Mutating a minibinder against gluconokinase

The target is gluconokinase from Pseudomonadota: MIVIIMGVAGSGKTTIGKQLAARLGCGFSDADEFHSEANKQKMARGIALDDEDRQPWLEAMRDAIKAQRKQGHDWVFACSALKRRYRQLLSGGDEQVMWVYLDGSEDLLLERLTKRAGHFFDPRLLRSQLQTLEAPREDEAIRVDITPSPEEIVETLMKRLSRAEASG

The starting binder, 74 residues long: MFEEEVAEIRRLLDEGKVREARNALDDLIFNAEIAQEILLRGEPEDEEEFVREYAEVIRDIEELLRRLRALEAQ

The predicted pose of the binder on its target:
Amino acid sequence: MIVIIMGVAGSGKTTIGKQLAARLGCGFSDADEFHSEANKQKMARGIALDDEDRQPWLEAMRDAIKAQRKQGHDWVFACSALKRRYRQLLSGGDEQVMWVYLDGSEDLLLERLTKRAGHFFDPRLLRSQLQTLEAPREDEAIRVDITPSPEEIVETLMKRLSRAEASG
Amino acid sequence: MFEEEVAEIRRLLDEGKVREARNALDDLIFNAEIAQEILLRGEPEDEEEFVREYAEVIRDIEELLRRLRALEAQ
């Protein structure tokens, strides 16, 4: 079972992803792990990544997803994946890759980001992300409200993923 | 920080190239998210300059989004 957890900043992708992976007894990978050293240096210098920089990053993550699928491993990935184009590249019509969308209100996301980021957080960026988000359709992803605790969210996911796997 | 990207989006908006401007602005927002992550981790090469430039980019993004949405509504 390959699960990709998506959502905007503050939705809890890493927290939920790590806990879900632990419950499944499998590995967890964050999308940032797939950036080249060249990309990491650009990011540290405040230099924008373009499509040529991002394409190898997306392809490396896609290849990692395919490798785990081919080996029959369970694995959890976390990636913002705000655009449909990115989601299509990552899973490419593989209906056995399970997308999870962590859905939260702007107010809740702001509250969580403020607690985590402190004075480096700028709420205007979150609003901008929400305006660019191409939310997945109901048939594209399991949508989960993030209001409950991480543990409750993971229990909900374990049940939802069990039903989805049994149906396929 | 991201001055060329901002200028390109302005040109696209001035030329009425709405779809292209949307794509470029979405890329700029993606890169601004990365910059925020770098600030949170304390890894910028020059923190004071990075913080100042980041604040400017956020203001530019708001302006560009407002212009883009106005054109998309037409």
């Amino acid at each position: 079972m390959i699960v990709i957890i998506m959502g905007v900043a503050g939705s809890g992708k890493t927290t939920i992803g790590k806990q879900l992976a632990a419950r499944l007894g499998c590995g967890f990978s964050d999308a940032d792990e797939f950036h080249s050293e060249a990309n990491k240096q650009k990011m540290a210098r405040g230099i924008a990544l373009d499509d040529e920089d991002r394409q190898p990053w997306l392809e490396a993550m896609r290849d990692a997803i395919k490798a785990q699928r081919k080996q029959g491993h369970d694995w959890v990935f976390a990636c913002s994946a705000l655009k449909r184009r990115y989601r299509q590249l990552l899973s490419g019509g593989d209906e056995q890759v399970m997308w999870v969308y962590l859905d939260g209100s702007e107010d809740l996301l702001l509250e969580r980001l403020t607690k985590r980021a402190g004075h480096f957080f700028d709420p205007r960026l979150l609003r901008s992300q929400l305006q660019t988000l191409e939310a997945p359709r109901e048939d594209e992803a399991i949508r989960v409200d993030i209001t409950p605790s991480p543990e409750e969210i993971v229990e909900t996911l374990m049940k939802r993923l069990s039903r989805a796997e049994a149906s396929g | 920080m991201f001055e060329e990207e901002v200028a390109e989006i302005r040109r696209l908006l001035d030329e009425g190239k709405v779809r292209e401007a949307r794509n470029a602005l979405d890329d700029l927002i993606f890169n601004a998210e990365i910059a925020q992550e770098i600030l949170l981790r304390g890894e910028p090469e020059d923190e004071e300059e990075f913080v100042r430039e980041y604040a400017e980019v956020i203001r530019d993004i708001e302006e560009l989004l407002r212009r883009l949405r106005a054109l998309e509504a037409q």

Nothing here was measured at the bench; every structure and every effect on binding is a model's prediction.

1. Carrying I34Q+A35M, the binder is predicted to bind less well than the starting design, which remains the baseline. Binder I34 lies against target M43 and L49; glutamine keeps only M43, and M35 finds no steady partner. Binder F2 also loses target G46 and I47. Reduced nonpolar contact may be the cost, but neither mutation can be blamed individually.

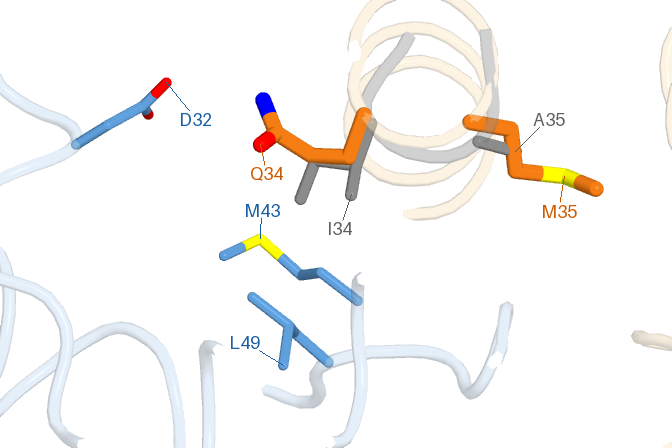
I34Q+A35M near target D32, M43 and L49, with old side chains gray, new ones orange and target residues blue. Throughout, dashed lines are the polar contacts of just the one model drawn; the text follows the consensus of the predictions, so the two can differ.

2. The I58M+L65F mutant is predicted to associate more readily and becomes the baseline. Both positions, on the binder's third helix, keep their target partners: D122, R124 and L125 for M58, and S128 and Q131 for F65. Flexible methionine and a larger ring may fit this surface better. Binder R22 and Q36 also gain hydrogen bonds to the target backbone.

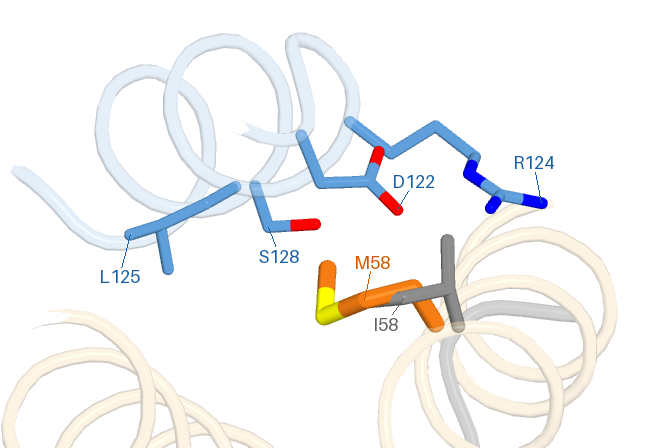
I58M with target D122, R124, L125 and S128.

3. F2R+R41L is expected to bind far less tightly than the baseline. Near the binder's N-terminus, F2 covers target M43, G46, I47 and A48, a patch suited to a greasy ring, whereas arginine only grazes A48. Leucine at binder position 41 gives up the salt bridge to target D32. Either loss could matter.

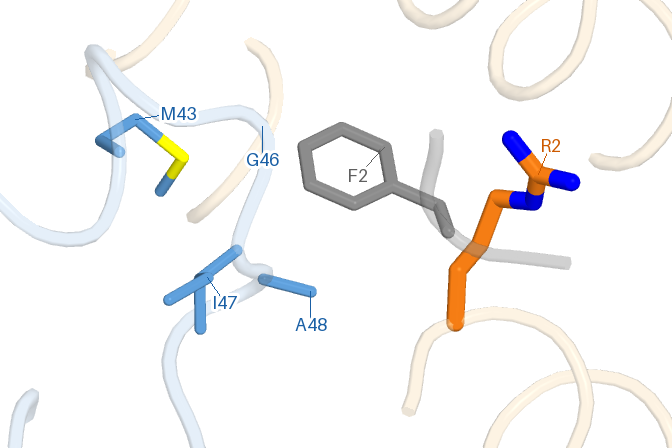
F2R with target M43, G46, I47 and A48.

4. Relative to the baseline, A35M makes the predicted interaction much weaker. Binder A35, in the second helix, only brushes target M43. The model cannot place the mutant with confidence, so there are no reliable new contacts to explain the drop.

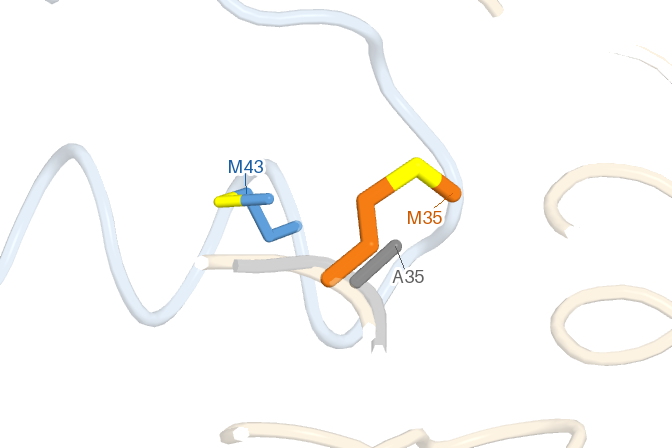
A35M beside target M43.

5. D26R+R69E gives a likely looser binder and is dropped. Binder D26 forms a salt bridge with target K83 and a hydrogen bond with T132. Arginine still touches both but makes neither bond, and brings positive charge beside a lysine. Binder position 69 only skims target Q131 before and after, making D26R the more plausible culprit.

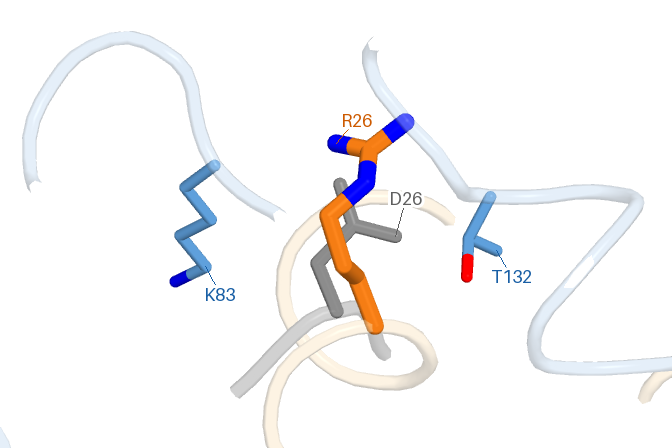
D26R with target K83 and T132.

6. With F30Y+I34Q, predicted binding is badly impaired. Binder F30 rests against target R54 and W57, while tyrosine holds no steady contact; perhaps the site has no room for its hydroxyl. Binder Q34 still touches target M43, as isoleucine does. That points toward F30Y, though it is not tested alone.

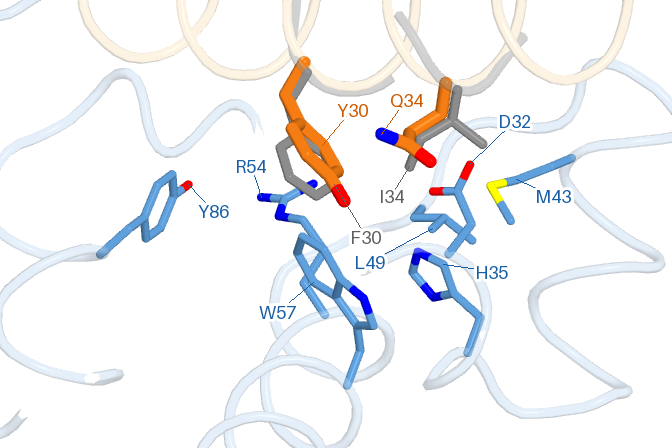
F30Y+I34Q among target D32, H35, M43, L49, R54, W57 and Y86.

7. The A24K mutant should associate about as readily as the baseline and is not kept. Although it sits in the binder's second helix, position 24 has no steady contact with the target as either alanine or lysine, so the added charge apparently goes unnoticed.

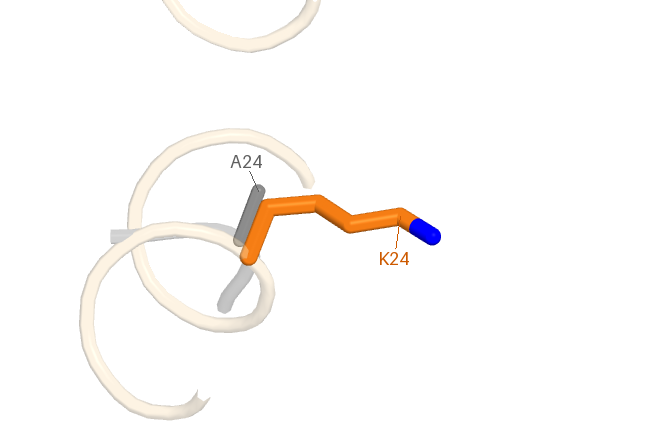
A24K, with no target residue close enough to draw.

8. E37N is predicted to bind more tightly and joins the baseline. Binder E37 holds a negative charge close to target D32, itself negative. The shorter, neutral asparagine makes only faint contact with D32, so the gain probably comes from relieving repulsion.

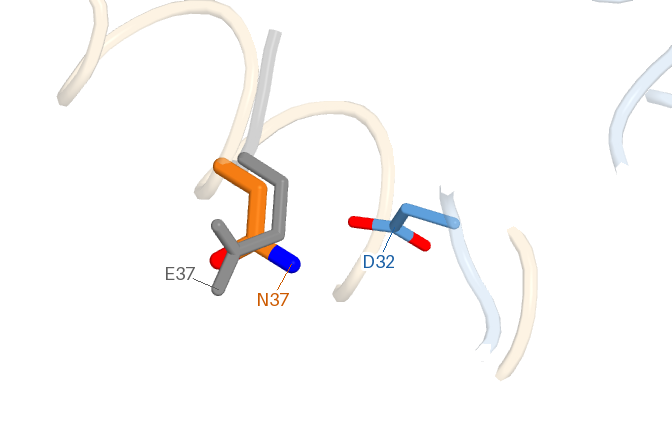
E37N beside target D32.

9. I34Q+A55S strengthens the modelled interaction, and both mutations are carried forward. Binder position 34 still meets target M43, and the backbone at binder position 55 still hydrogen-bonds to target R124. A few contacts disappear elsewhere, so the contacts do not explain the gain. Still, I34Q's presence in earlier losing mutants clearly does not rule it out.

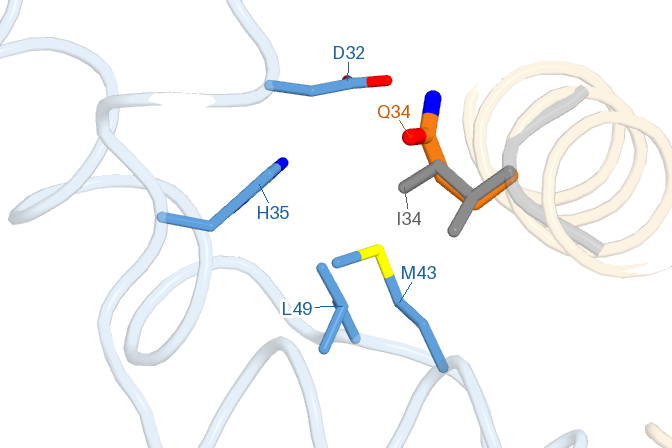
I34Q with target D32, H35, M43 and L49.

10. I29V+Y54F yields a likely tighter binder, the new baseline. The smaller valine keeps binder position 29 against target S128 and Q129. In the third helix, binder F54 retains target D122 but loses tyrosine's contact with F120. Binder D26 regains contact with target T132. These trims may let the helices settle more snugly, though their effects cannot be separated.

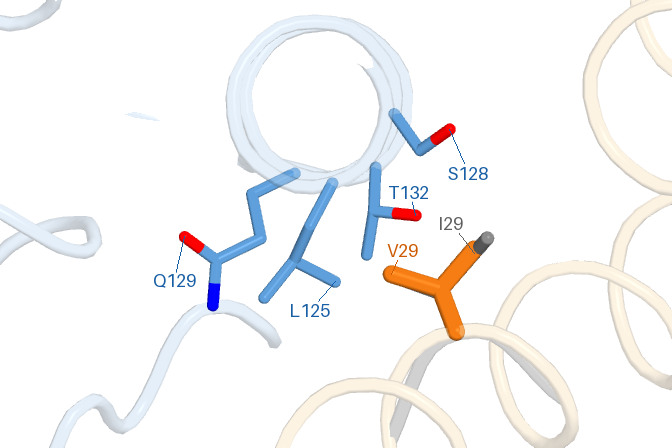
I29V with target L125, S128, Q129 and T132.

11. Carrying N31M+E43L, the binder is impaired in predicted binding. Binder N31 touches target A48 and hydrogen-bonds to the backbone of L49. Methionine touches both but cannot supply that bond, a plausible reason for the decline. In the binder's loop, L43 gains only a glancing contact with target A44.

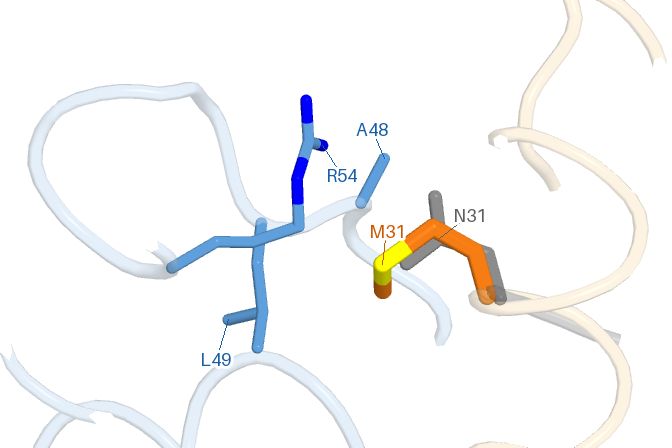
N31M with target A48, L49 and R54.

12. The I38A+E43L mutant is expected to associate about as readily as the baseline, which stands. Shortening binder I38 keeps target M43 but gives up A44, which binder L43 now reaches. One nonpolar contact may simply be replacing another.

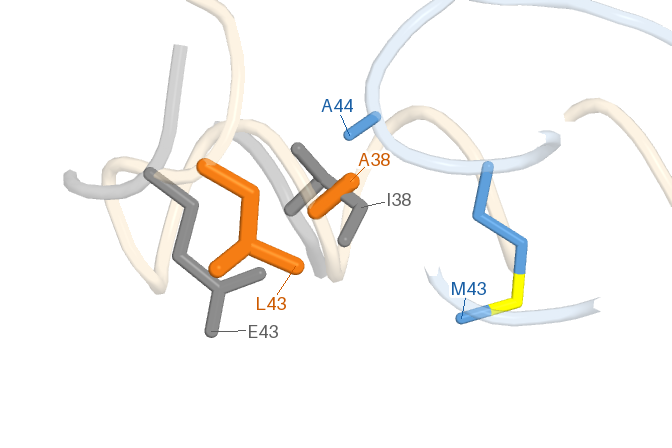
I38A+E43L with target M43 and A44.

13. N23D+A35M binds about as tightly as the baseline in the model and is set aside. Binder position 23 stays at the fringe of target K83, with no salt bridge despite its new charge. Binder M35 now lies against target M43 and G46, but binder F2 and F50 lose G46, suggesting a trade. The steep penalty A35M carried alone does not appear in this context.

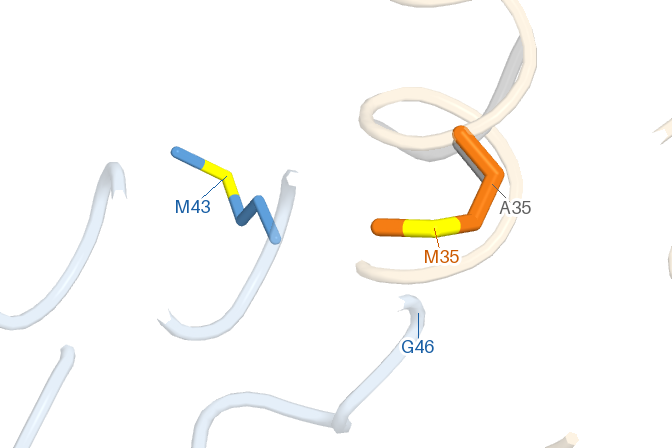
A35M with target M43 and G46.

14. Relative to the baseline, L40E makes the predicted interaction neither stronger nor weaker. Binder L40 lightly touches target A117 and F120, while glutamate forms a salt bridge with R116. Such a pair may earn little more than the cost of shedding water, and leucine stays.

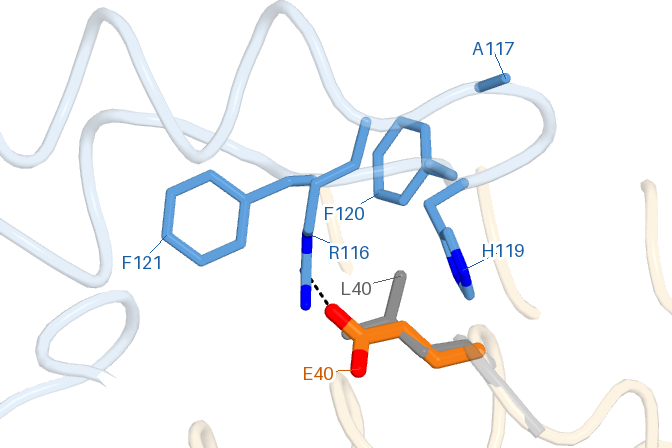
L40E with target R116, A117, H119, F120 and F121.

15. L40E+E43L is likely on par with the baseline and is not adopted. Binder E40 again pairs with target R116, and its backbone hydrogen-bonds to H119. Binder L43 has no lasting target contact, consistent with its adding nothing noticeable to L40E alone.

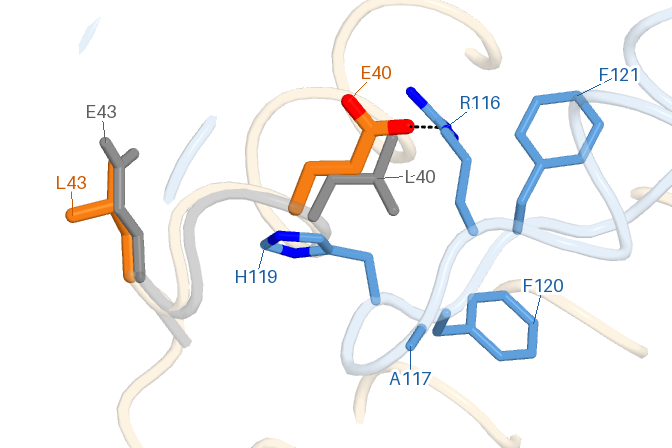
L40E+E43L near target R116, A117, H119, F120 and F121.

16. With N31M+A35M, predicted binding falls sharply. Binder M31 touches target M43 and L49 but again lacks the backbone hydrogen bond, and M35 only grazes M43. Binder F2 loses target G46 and I47, and binder E5 loses A48. The two methionines may crowd this target loop, loosening the hold of the binder's N-terminus.

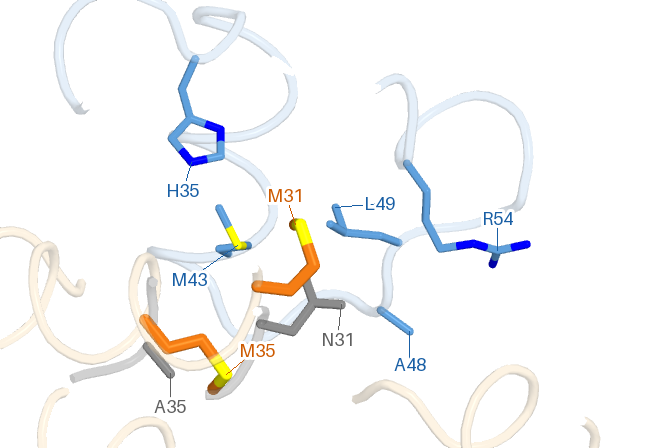
N31M+A35M with target H35, M43, A48, L49 and R54.

17. The A35M+P44V mutant is predicted to associate as readily as the baseline, so neither mutation is kept. Binder loop position 44 has no steady target contact either way. Binder M35 reaches target M43 and G46, while binder F2 loses G46 and I47 and binder F50 loses G46. Again, methionine seems to take over contacts more than add to them.

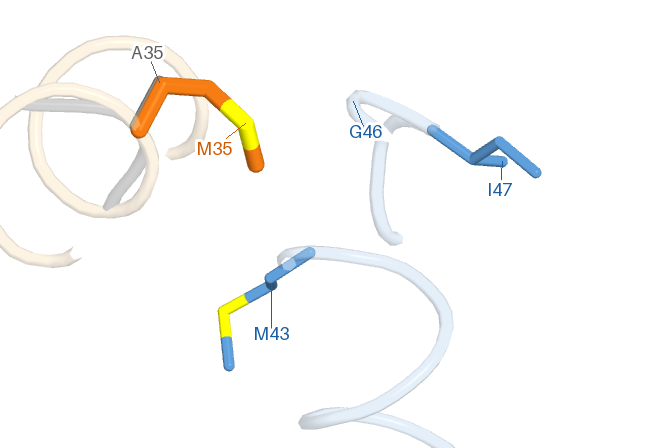
A35M with target M43, G46 and I47.

The best design is mutant 10, carrying I29V+I34Q+E37N+Y54F+A55S+I58M+L65F. It has a confidently modelled interface and is predicted to bind far better than the start.

Its sequence: MFEEEVAEIRRLLDEGKVREARNALDDLVFNAEQAQNILLRGEPEDEEEFVREFSEVMRDIEELFRRLRALEAQ

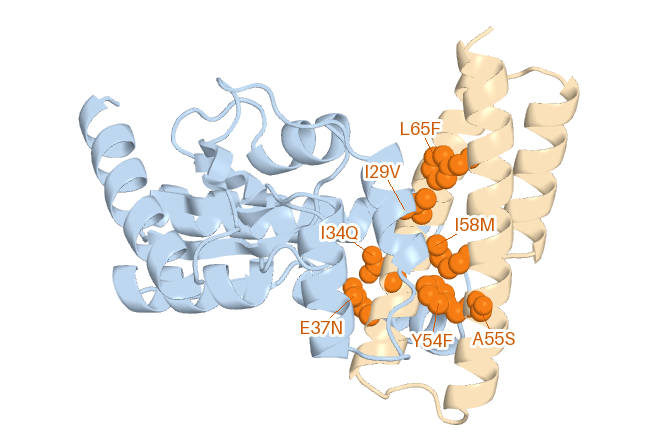
The final complex, target pale blue and binder pale orange, with side chains that differ from the start as orange spheres.

So what does this target want? The predictions favor phenylalanine at binder position 2, over target G46, I47 and A48, and at position 30, against target R54 and W57. They also favor specific polar partners: binder D26 for target K83 and T132, binder N31 for the backbone of target L49, and binder R41 for target D32. These preferences are inferred from paired mutations. The cleanest gain comes from neutral asparagine in place of glutamate at binder position 37, beside target D32.

Along the target stretch from D122 to Q131, the predictions favor nonpolar binder side chains: V29, F54, M58 and F65. In the final model, binder S55 hydrogen-bonds to target R124, Q36 bonds to the backbone of target F120 and D122, and Q34 rests against target M43.

The predictions argue against negative charge beside target D32, positive charge beside target K83, and probably tyrosine at binder position 30 or methionine at 31. Methionine at binder position 35 never features in a predicted gain, so alanine is the safer choice. The changes tried at binder positions 23, 24, 40, 43 and 44 offer no evident benefit, even when they add a salt bridge.